# Nanobody replacements against a Massilia phage head closure protein

Target, the phage head closure protein from Massilia: MMNDRITLQRPGPGAGKLRAADAWVKVTEVWAKVLFPSGIEVVRAGTEVSIVKCSVRIRARRDIDTSWCVMFKGKAYDVESALPDTKDSQFMFLVCKGVS

Starting nanobody (numbered sequentially, not by an antibody scheme): QVQLVESGGGSVQAGGSLRLSCAASGQLFNVRQLGWFRQAPGKEREGVAALTRFSGRTYYADSVKGRFTVSLDNAKNTVYLQMNSLKPEDTALYYCAAFKVDDGSSSSPSTYVYWGQGTQVTVSA

Predicted structure:
Amino acid sequence: MMNDRITLQRPGPGAGKLRAADAWVKVTEVWAKVLFPSGIEVVRAGTEVSIVKCSVRIRARRDIDTSWCVMFKGKAYDVESALPDTKDSQFMFLVCKGVS
Amino acid sequence: QVQLVESGGGSVQAGGSLRLSCAASGQLFNVRQLGWFRQAPGKEREGVAALTRFSGRTYYADSVKGRFTVSLDNAKNTVYLQMNSLKPEDTALYYCAAFKVDDGSSSSPSTYVYWGQGTQVTVSA
């Protein structure tokens, strides 16, 4: 059951041109299932946090690449790969990396 | 907020190398991209190199491709700029920048940029 709400973002005109403005563009919001591996650790002392991976299952689409990111509960997770769900071709997984 | 502290600037002769460092601290969880800009006297500030914080995608100005390498140590939240084969034209004040993006509360998410104080690089002929 996909009960999580995420925002998909891609690089904007500023990202590849090394400009401060318009570096990211919101593409859409979608329903997802977000899973974090067990053993995630967040280090809060001195503002340091652990780098974590998550799996984001969404309905399949063909436009996402590794320059995109997922915003979930106010935090950004960069897309490392986009993989089909081999058990149900209507869906796909985004393997993402960020801080939790 | 985000604090950025640059170091590693200095004077070198053409053909030399320098390595700049930028330590980032503060509220970093939505910092998506880190990079380097430079400003020479009488010129506008220009982008030099940047990388996405977690996926490591890099961007370079054409004038520095093949000579400069940007990298990140996520454990130390420190971004580096390795500058090789330096030219007098590379003389500038080099700034570290951190790009923070708010959560998609609008169709055009705002990008906030935090700057360091800059570190001077001077390349003599």

All structures and binding outcomes here are computed predictions, not measurements.

## Round 1: T52N/Y59R/D102N

With T52N/Y59R/D102N in place, the binder is predicted to hold the target more loosely. Beforehand, Y59 in CDR2 rests against target A15, G16 and L18, while binder T52 and D102 only graze the surface. The variant has no reliable pose, so lost aromatic packing is just one possible cause. The starting sequence remains the working design.

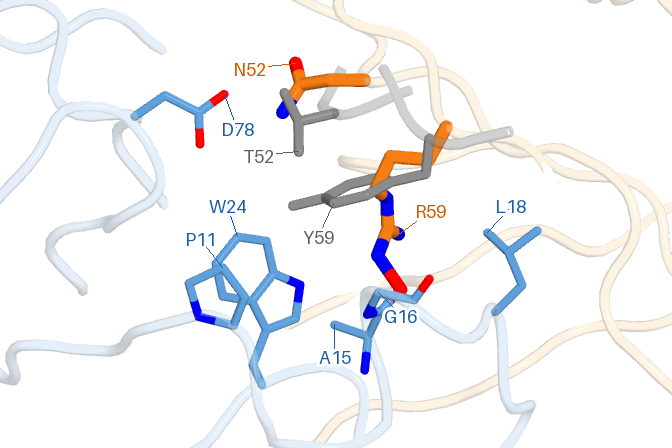
Y59R and T52N near target A15, G16, L18, W24 and D78, with old side chains gray, new ones orange and target residues blue. The close-ups each come from a single predicted structure, whose polar contacts are dashed; a bond that most other predictions lack is treated as absent in the text.

## Round 2: N30Y/R57L

N30Y/R57L is probably a worse binder, according to the prediction. N30 in CDR1 hydrogen-bonds to the backbone of target G74 and A76, and R57 in CDR2 to target T66. The variant cannot be placed confidently, but leucine has no polar group and tyrosine is much bulkier than asparagine, so either could cost a hydrogen bond. Both are dropped.

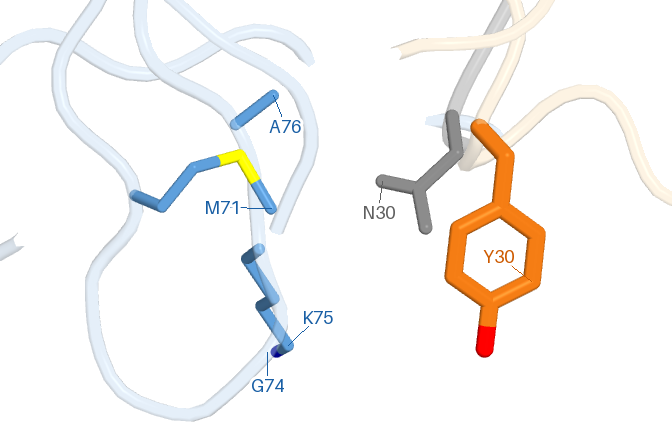
N30Y beside target M71, G74, K75 and A76.

## Round 3: S110G

Versus the working design, S110G is predicted to bind about equally well. S110 in CDR3 has no lasting contact, and glycine only brushes target D22 and A23. Elsewhere, binder F29 gains packing against target K75 while binder R32 loses it against target A76, changes that may offset each other. Serine stays.

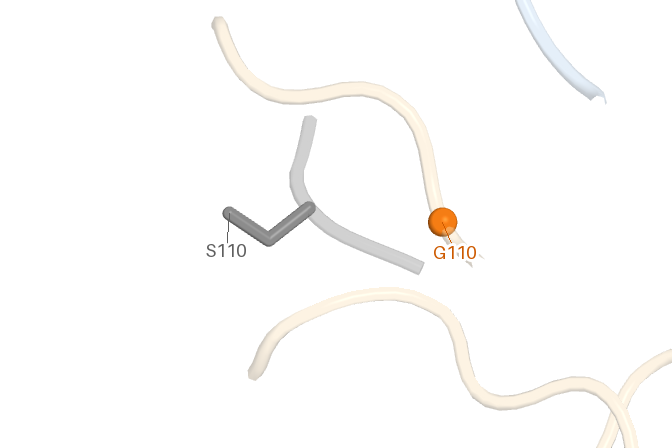
S110G, with the old binder laid onto the new pose and no target residue close enough to draw.

## Round 4: N30S/F54Y

Introduce N30S/F54Y and the result is a decline in predicted binding. F54 in CDR2 lies against target I51, D78, K97, G98 and V99. Tyrosine's hydroxyl may fit poorly there, or the shorter serine may miss the target backbone that binder N30 reaches. No dependable pose separates these possibilities, and neither replacement is kept.

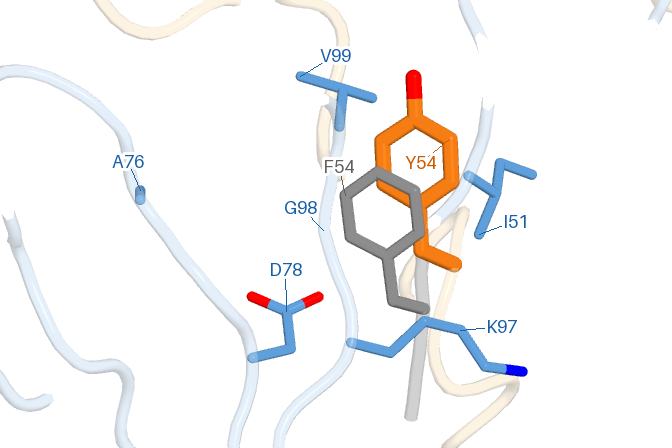
F54Y among target I51, D78, K97, G98 and V99.

## Round 5: R57L/T111F/V113I

R57L/T111F/V113I in the binding loops is expected to disfavor binding. Leucine cannot reproduce the hydrogen bond from binder R57 to target T66. In CDR3, T111 skims target A20 and D22, and V113 sits against A20, so larger side chains might crowd that target loop. The new contacts are uncertain, and the working design stands.

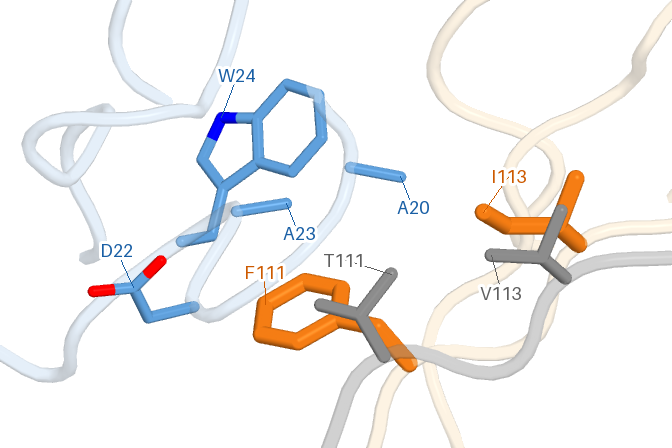
T111F and V113I near target A20, D22, A23 and W24.

## Round 6: S105D

The S105D variant is modelled to associate with the target about as readily as the working design. Neither serine nor aspartate holds a contact at this CDR3 position, which probably explains why the added charge matters so little. It is not carried forward.

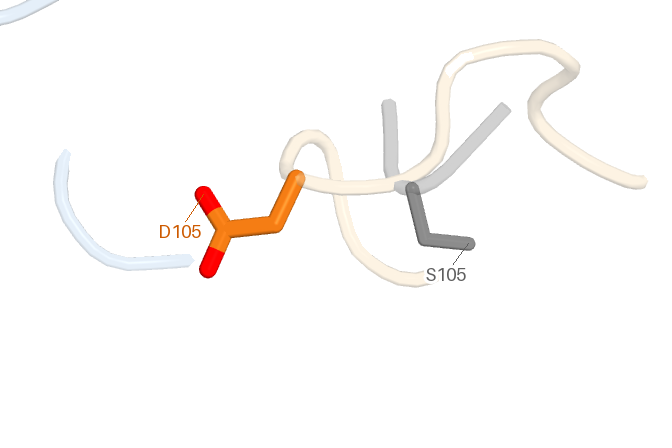
S105D, with no target residue near enough to show.

## Round 7: S106E

Once S106E is made, the binder is predicted to bind much as before. S106 in CDR3 only grazes target K26, and glutamate does the same. Opposite charges could pair here, but no salt bridge appears, and the working design keeps serine.

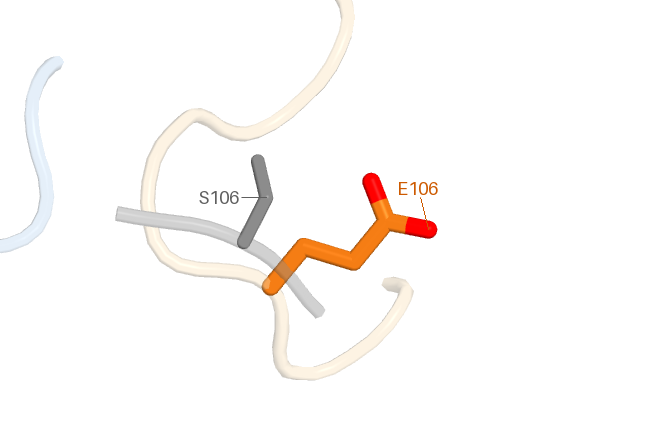
S106E, with no target residue within drawing range.

## Round 8: R53N/S107W

The prediction marks R53N/S107W as a probably weaker binder. R53 in CDR2 lightly touches target D78, as S107 in CDR3 does target K26. These faint contacts explain little, and the variant has no trustworthy pose. Lost charge attraction or tryptophan's bulk could be responsible. The pair is discarded.

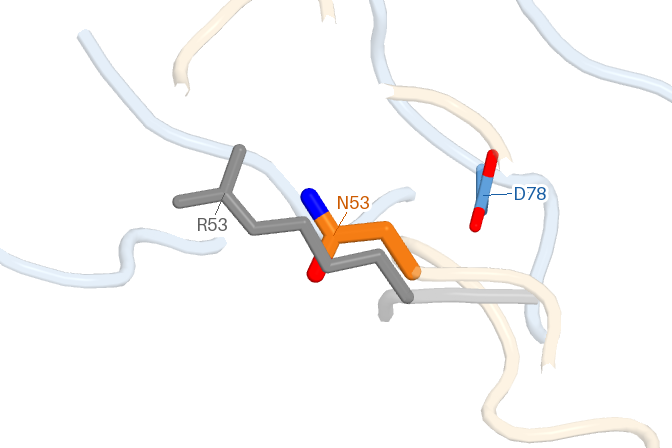
R53N near target D78, with the variant laid onto the earlier design's pose.

## Round 9: S106D

Compared with the working design, S106D is computed to bind about as well. A glancing contact with target K26 becomes a hydrogen bond from the backbone of binder D106. As with glutamate, an acidic side chain seems to add nothing here, and it is not adopted.

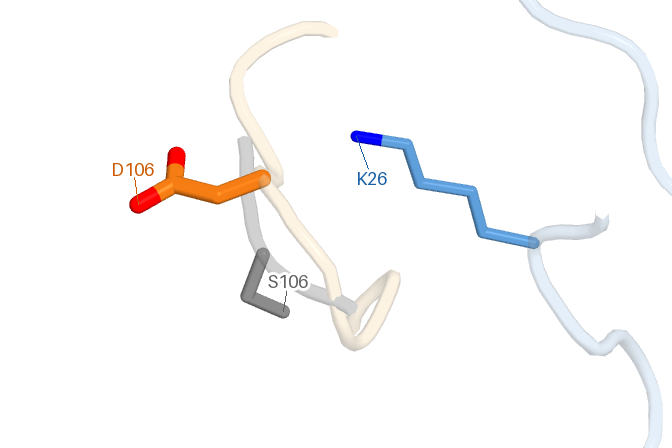
S106D beside target K26.

## Round 10: S55K

Introducing S55K gives an improvement in predicted binding. S55 in CDR2 hydrogen-bonds to target D78 through its own backbone. Lysine instead bonds to the backbone of target T66 and V79 and lies along T66. Its length probably brings the amine to carbonyl groups beyond serine's reach.

Binder F54 gives up its backbone hydrogen bond to target D78, and binder R57 its packing against target S67, but the gain appears to outweigh these losses. S55K enters the working design.

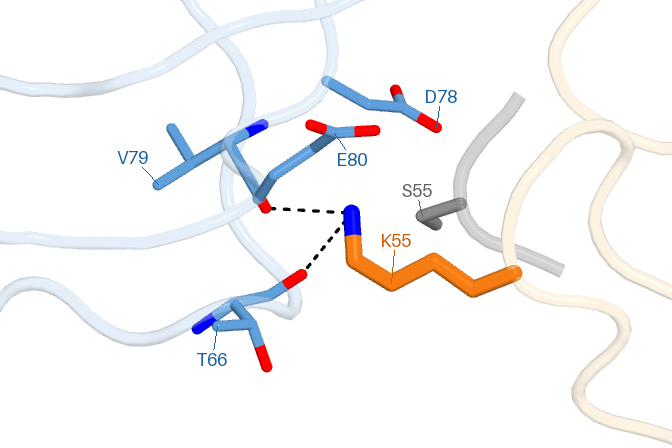
S55K among target T66, D78, V79 and E80.

## Round 11: D103T/S107V/V113A

D103T/S107V/V113A within CDR3 is predicted to disfavor binding strongly. Binder D103 rests against target M71 and G74, binder S107 brushes target K26, and binder V113 meets target A20. Alanine may shrink that last contact, and the branched threonine and valine may distort the loop. Without a reliable pose the cause stays open, and none is kept.

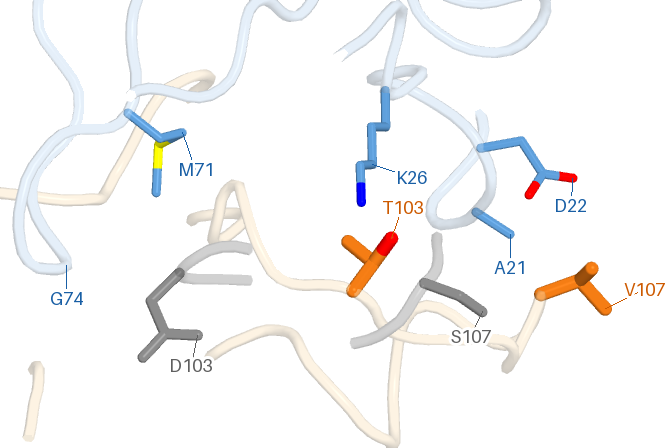
D103T and S107V near target K26, M71 and G74, with the variant laid onto the earlier design's pose.

## Round 12: G26T/F54I/Y59R

The G26T/F54I/Y59R variant is expected to associate less readily than the working design. The backbone of G26 in CDR1 hydrogen-bonds to target E48. Binder F54 covers target D78, G98 and V99, and binder Y59 covers target G16 and L18. Removing both rings plausibly costs packing, though the variant's placement is uncertain and threonine could also strain CDR1. The set is dropped.

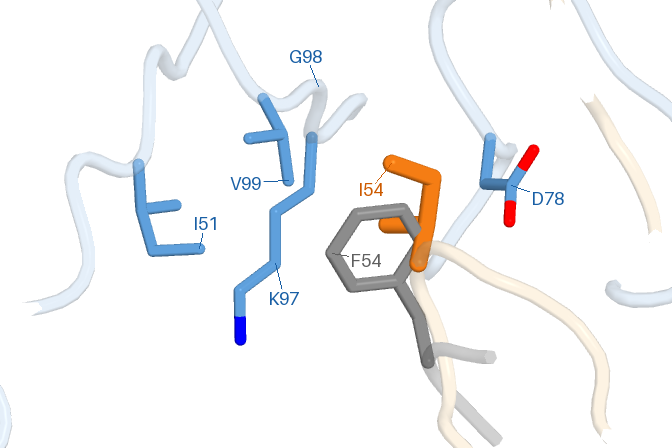
F54I among target I51, D78, K97, G98 and V99.

## Round 13: A50E/F99S/S107N

With A50E/F99S/S107N, the binder is predicted to hold the target far more loosely. F99 in CDR3 lies against target A20, while binder A50 and S107 just reach target L18 and K26, respectively. No convincing pose emerges. Serine removes a large nonpolar surface and glutamate puts a charge near a leucine, either of which could hurt. The working design is unchanged.

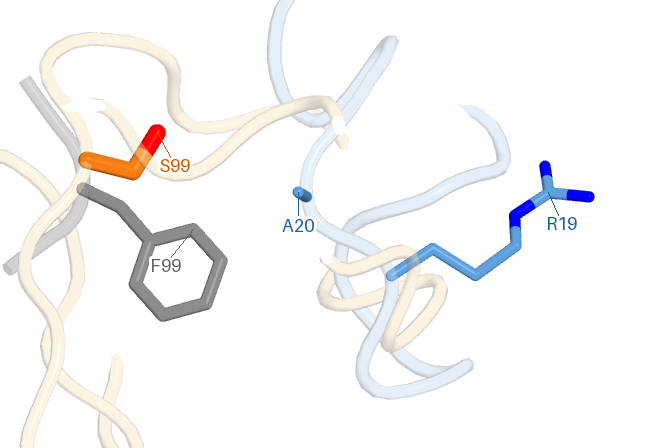
F99S near target R19 and A20, with the variant laid onto the earlier design's pose.

## Round 14: S110G

S110G, now alongside K55, is computed to be a probably worse binder. Binder S110 still has no stable contact and the variant cannot be placed reliably, so contacts do not explain the result. The same replacement is neutral in round 3, which suggests that its effect depends on the surrounding sequence. It is not kept.

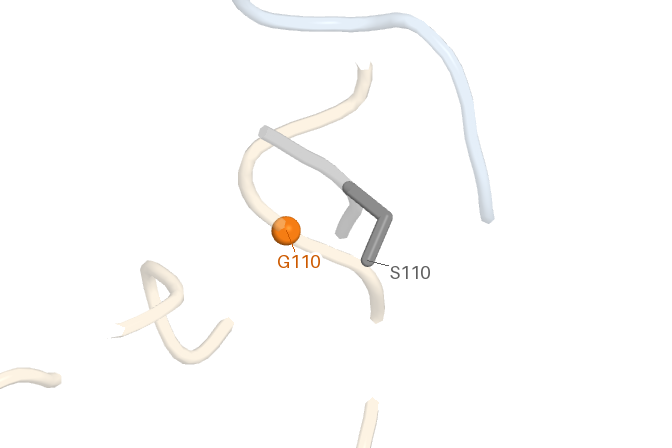
S110G, with no target residue close enough to appear.

## Round 15: F29I/Y59R/V113T

Versus the working design, F29I/Y59R/V113T is predicted to bind worse. Each original binder residue supplies packing: F29 in CDR1 against target K75 and V99, Y59 against target G16 and L18, and V113 against target A20. Smaller or more polar substitutes may cover these surfaces poorly, though their contacts are unresolved. Every set containing Y59R has lost ground, but none isolates it. This one is also dropped.

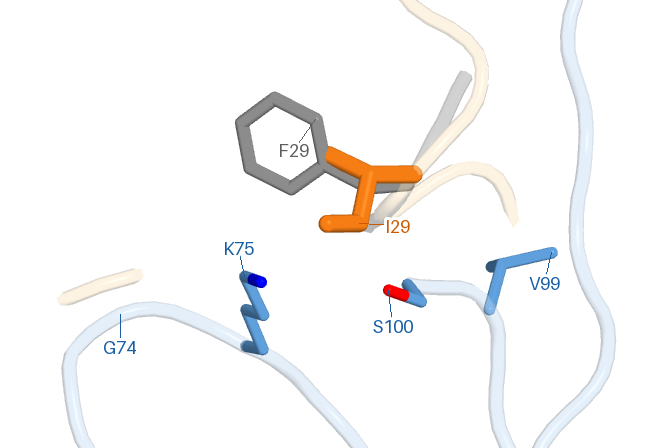
F29I beside target G74, K75, V99 and S100.

## Round 16: R32I/V101L

Introduce R32I/V101L and what follows is a large improvement in predicted binding. R32 in CDR1 lies against target W24 and C69 and forms a salt bridge with target D78, whereas isoleucine keeps only the W24 contact. In CDR3, V101 meets target W24 alone, while leucine extends to target Q9 and M71 as well.

Elsewhere, binder Q33 gains a hydrogen bond to target W24, and binder K55 and F99 settle against target D78 and A23, respectively. Binder P109 leaves target V25. The patch around target W24 seems to suit nonpolar side chains even at the price of a salt bridge, although neither replacement can be credited alone. Both join the working design.

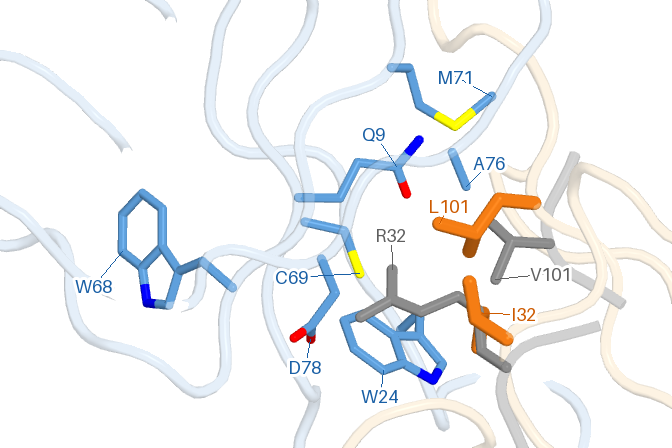
R32I and V101L among target Q9, W24, C69, M71 and D78.

## Round 17: F29S

F29S within CDR1 has a roughly neutral influence on predicted binding. Serine keeps the contact with target K75 and adds a backbone-to-backbone hydrogen bond with target A76. Among other shifts, binder F99 moves from target A20 to W24, and binder Q33 loses its bond to W24. The ring appears dispensable in this setting, but the working design retains F29.

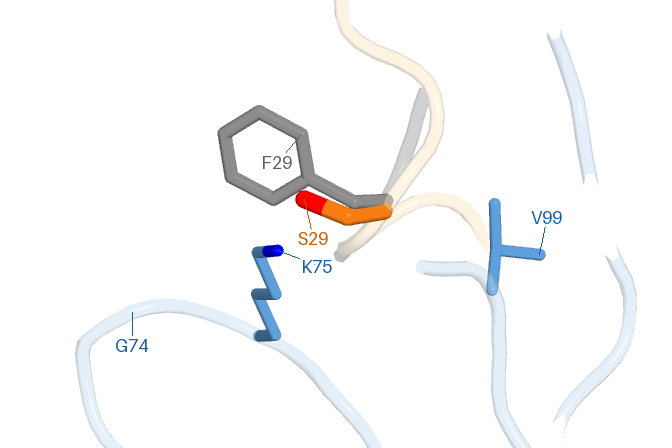
F29S beside target G74, K75 and V99.

## Round 18: S105D/P109S/S110G

The S105D/P109S/S110G variant is predicted to associate more readily than the working design. P109 in CDR3 has no persistent contact by this stage. Serine there hydrogen-bonds to target Q9, rests against target W24 and pairs backbone to backbone with it. Binder S110's bond to the W24 backbone disappears, leaving glycine to skim target D22, and binder D105 only grazes target K26.

Binder F29, F99 and D103 gain packing against target G74, W24 and M71, respectively. Binder Q33 loses its bond to target W24, and binder Y59 and F99 leave target A15 and A20. Replacing proline frees a backbone NH, and the neighboring glycine may help the loop adjust, but no variant isolates P109S. All three are carried forward.

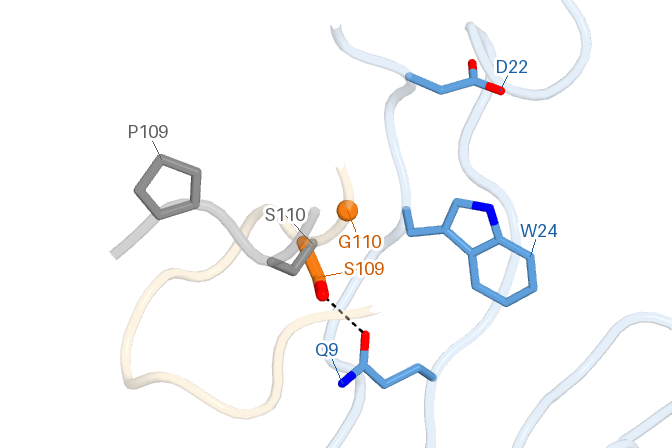
S110G and P109S near target Q9, D22 and W24, with the old binder laid onto the new pose.

## The design with R32I/S55K/V101L/S105D/P109S/S110G

The best design overall is: QVQLVESGGGSVQAGGSLRLSCAASGQLFNVIQLGWFRQAPGKEREGVAALTRFKGRTYYADSVKGRFTVSLDNAKNTVYLQMNSLKPEDTALYYCAAFKLDDGDSSSSGTYVYWGQGTQVTVSA

It is predicted to bind far better than the starting nanobody, with moderate confidence in the modelled interface.

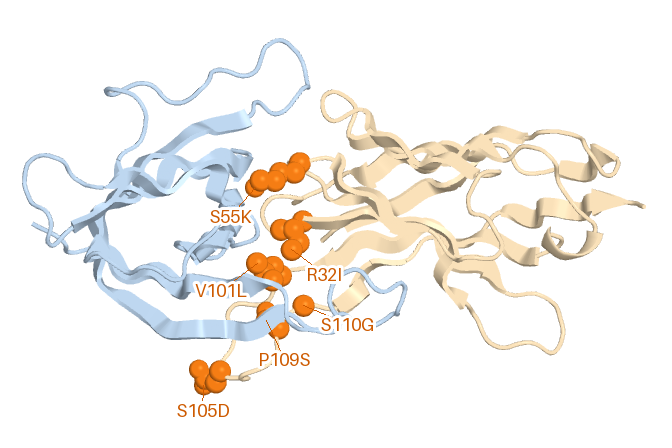
The whole final complex, with the target pale blue, the binder pale orange and side chains that differ from the start as orange spheres.

The predictions favor nonpolar packing around target W24, supplied by binder I32, F99 and L101, with the leucine also reaching target Q9, C69 and M71. In CDR2 they favor a long, positive side chain at position 55, where lysine bonds to the backbone of target T66 and V79 and ends up in a salt bridge with target D78. Beside it, binder F54 covers target K97, G98 and V99.

Backbone hydrogen bonds carry much of the rest: binder F29 pairs with target A76, binder G104 and S107 with target K26, binder S109 with target W24, and binder Y112 with target A20. Small residues at binder positions 109 and 110 appear to suit this arrangement, while acidic replacements at 105 or 106 bring no predicted gain by themselves.

The predictions disfavor sets that replace the binder's aromatic F54, Y59 or F99, alter its polar N30 or R57, enlarge S107 or change V113. Those replacements always come with others, so each is a reason for caution rather than a demonstrated cause.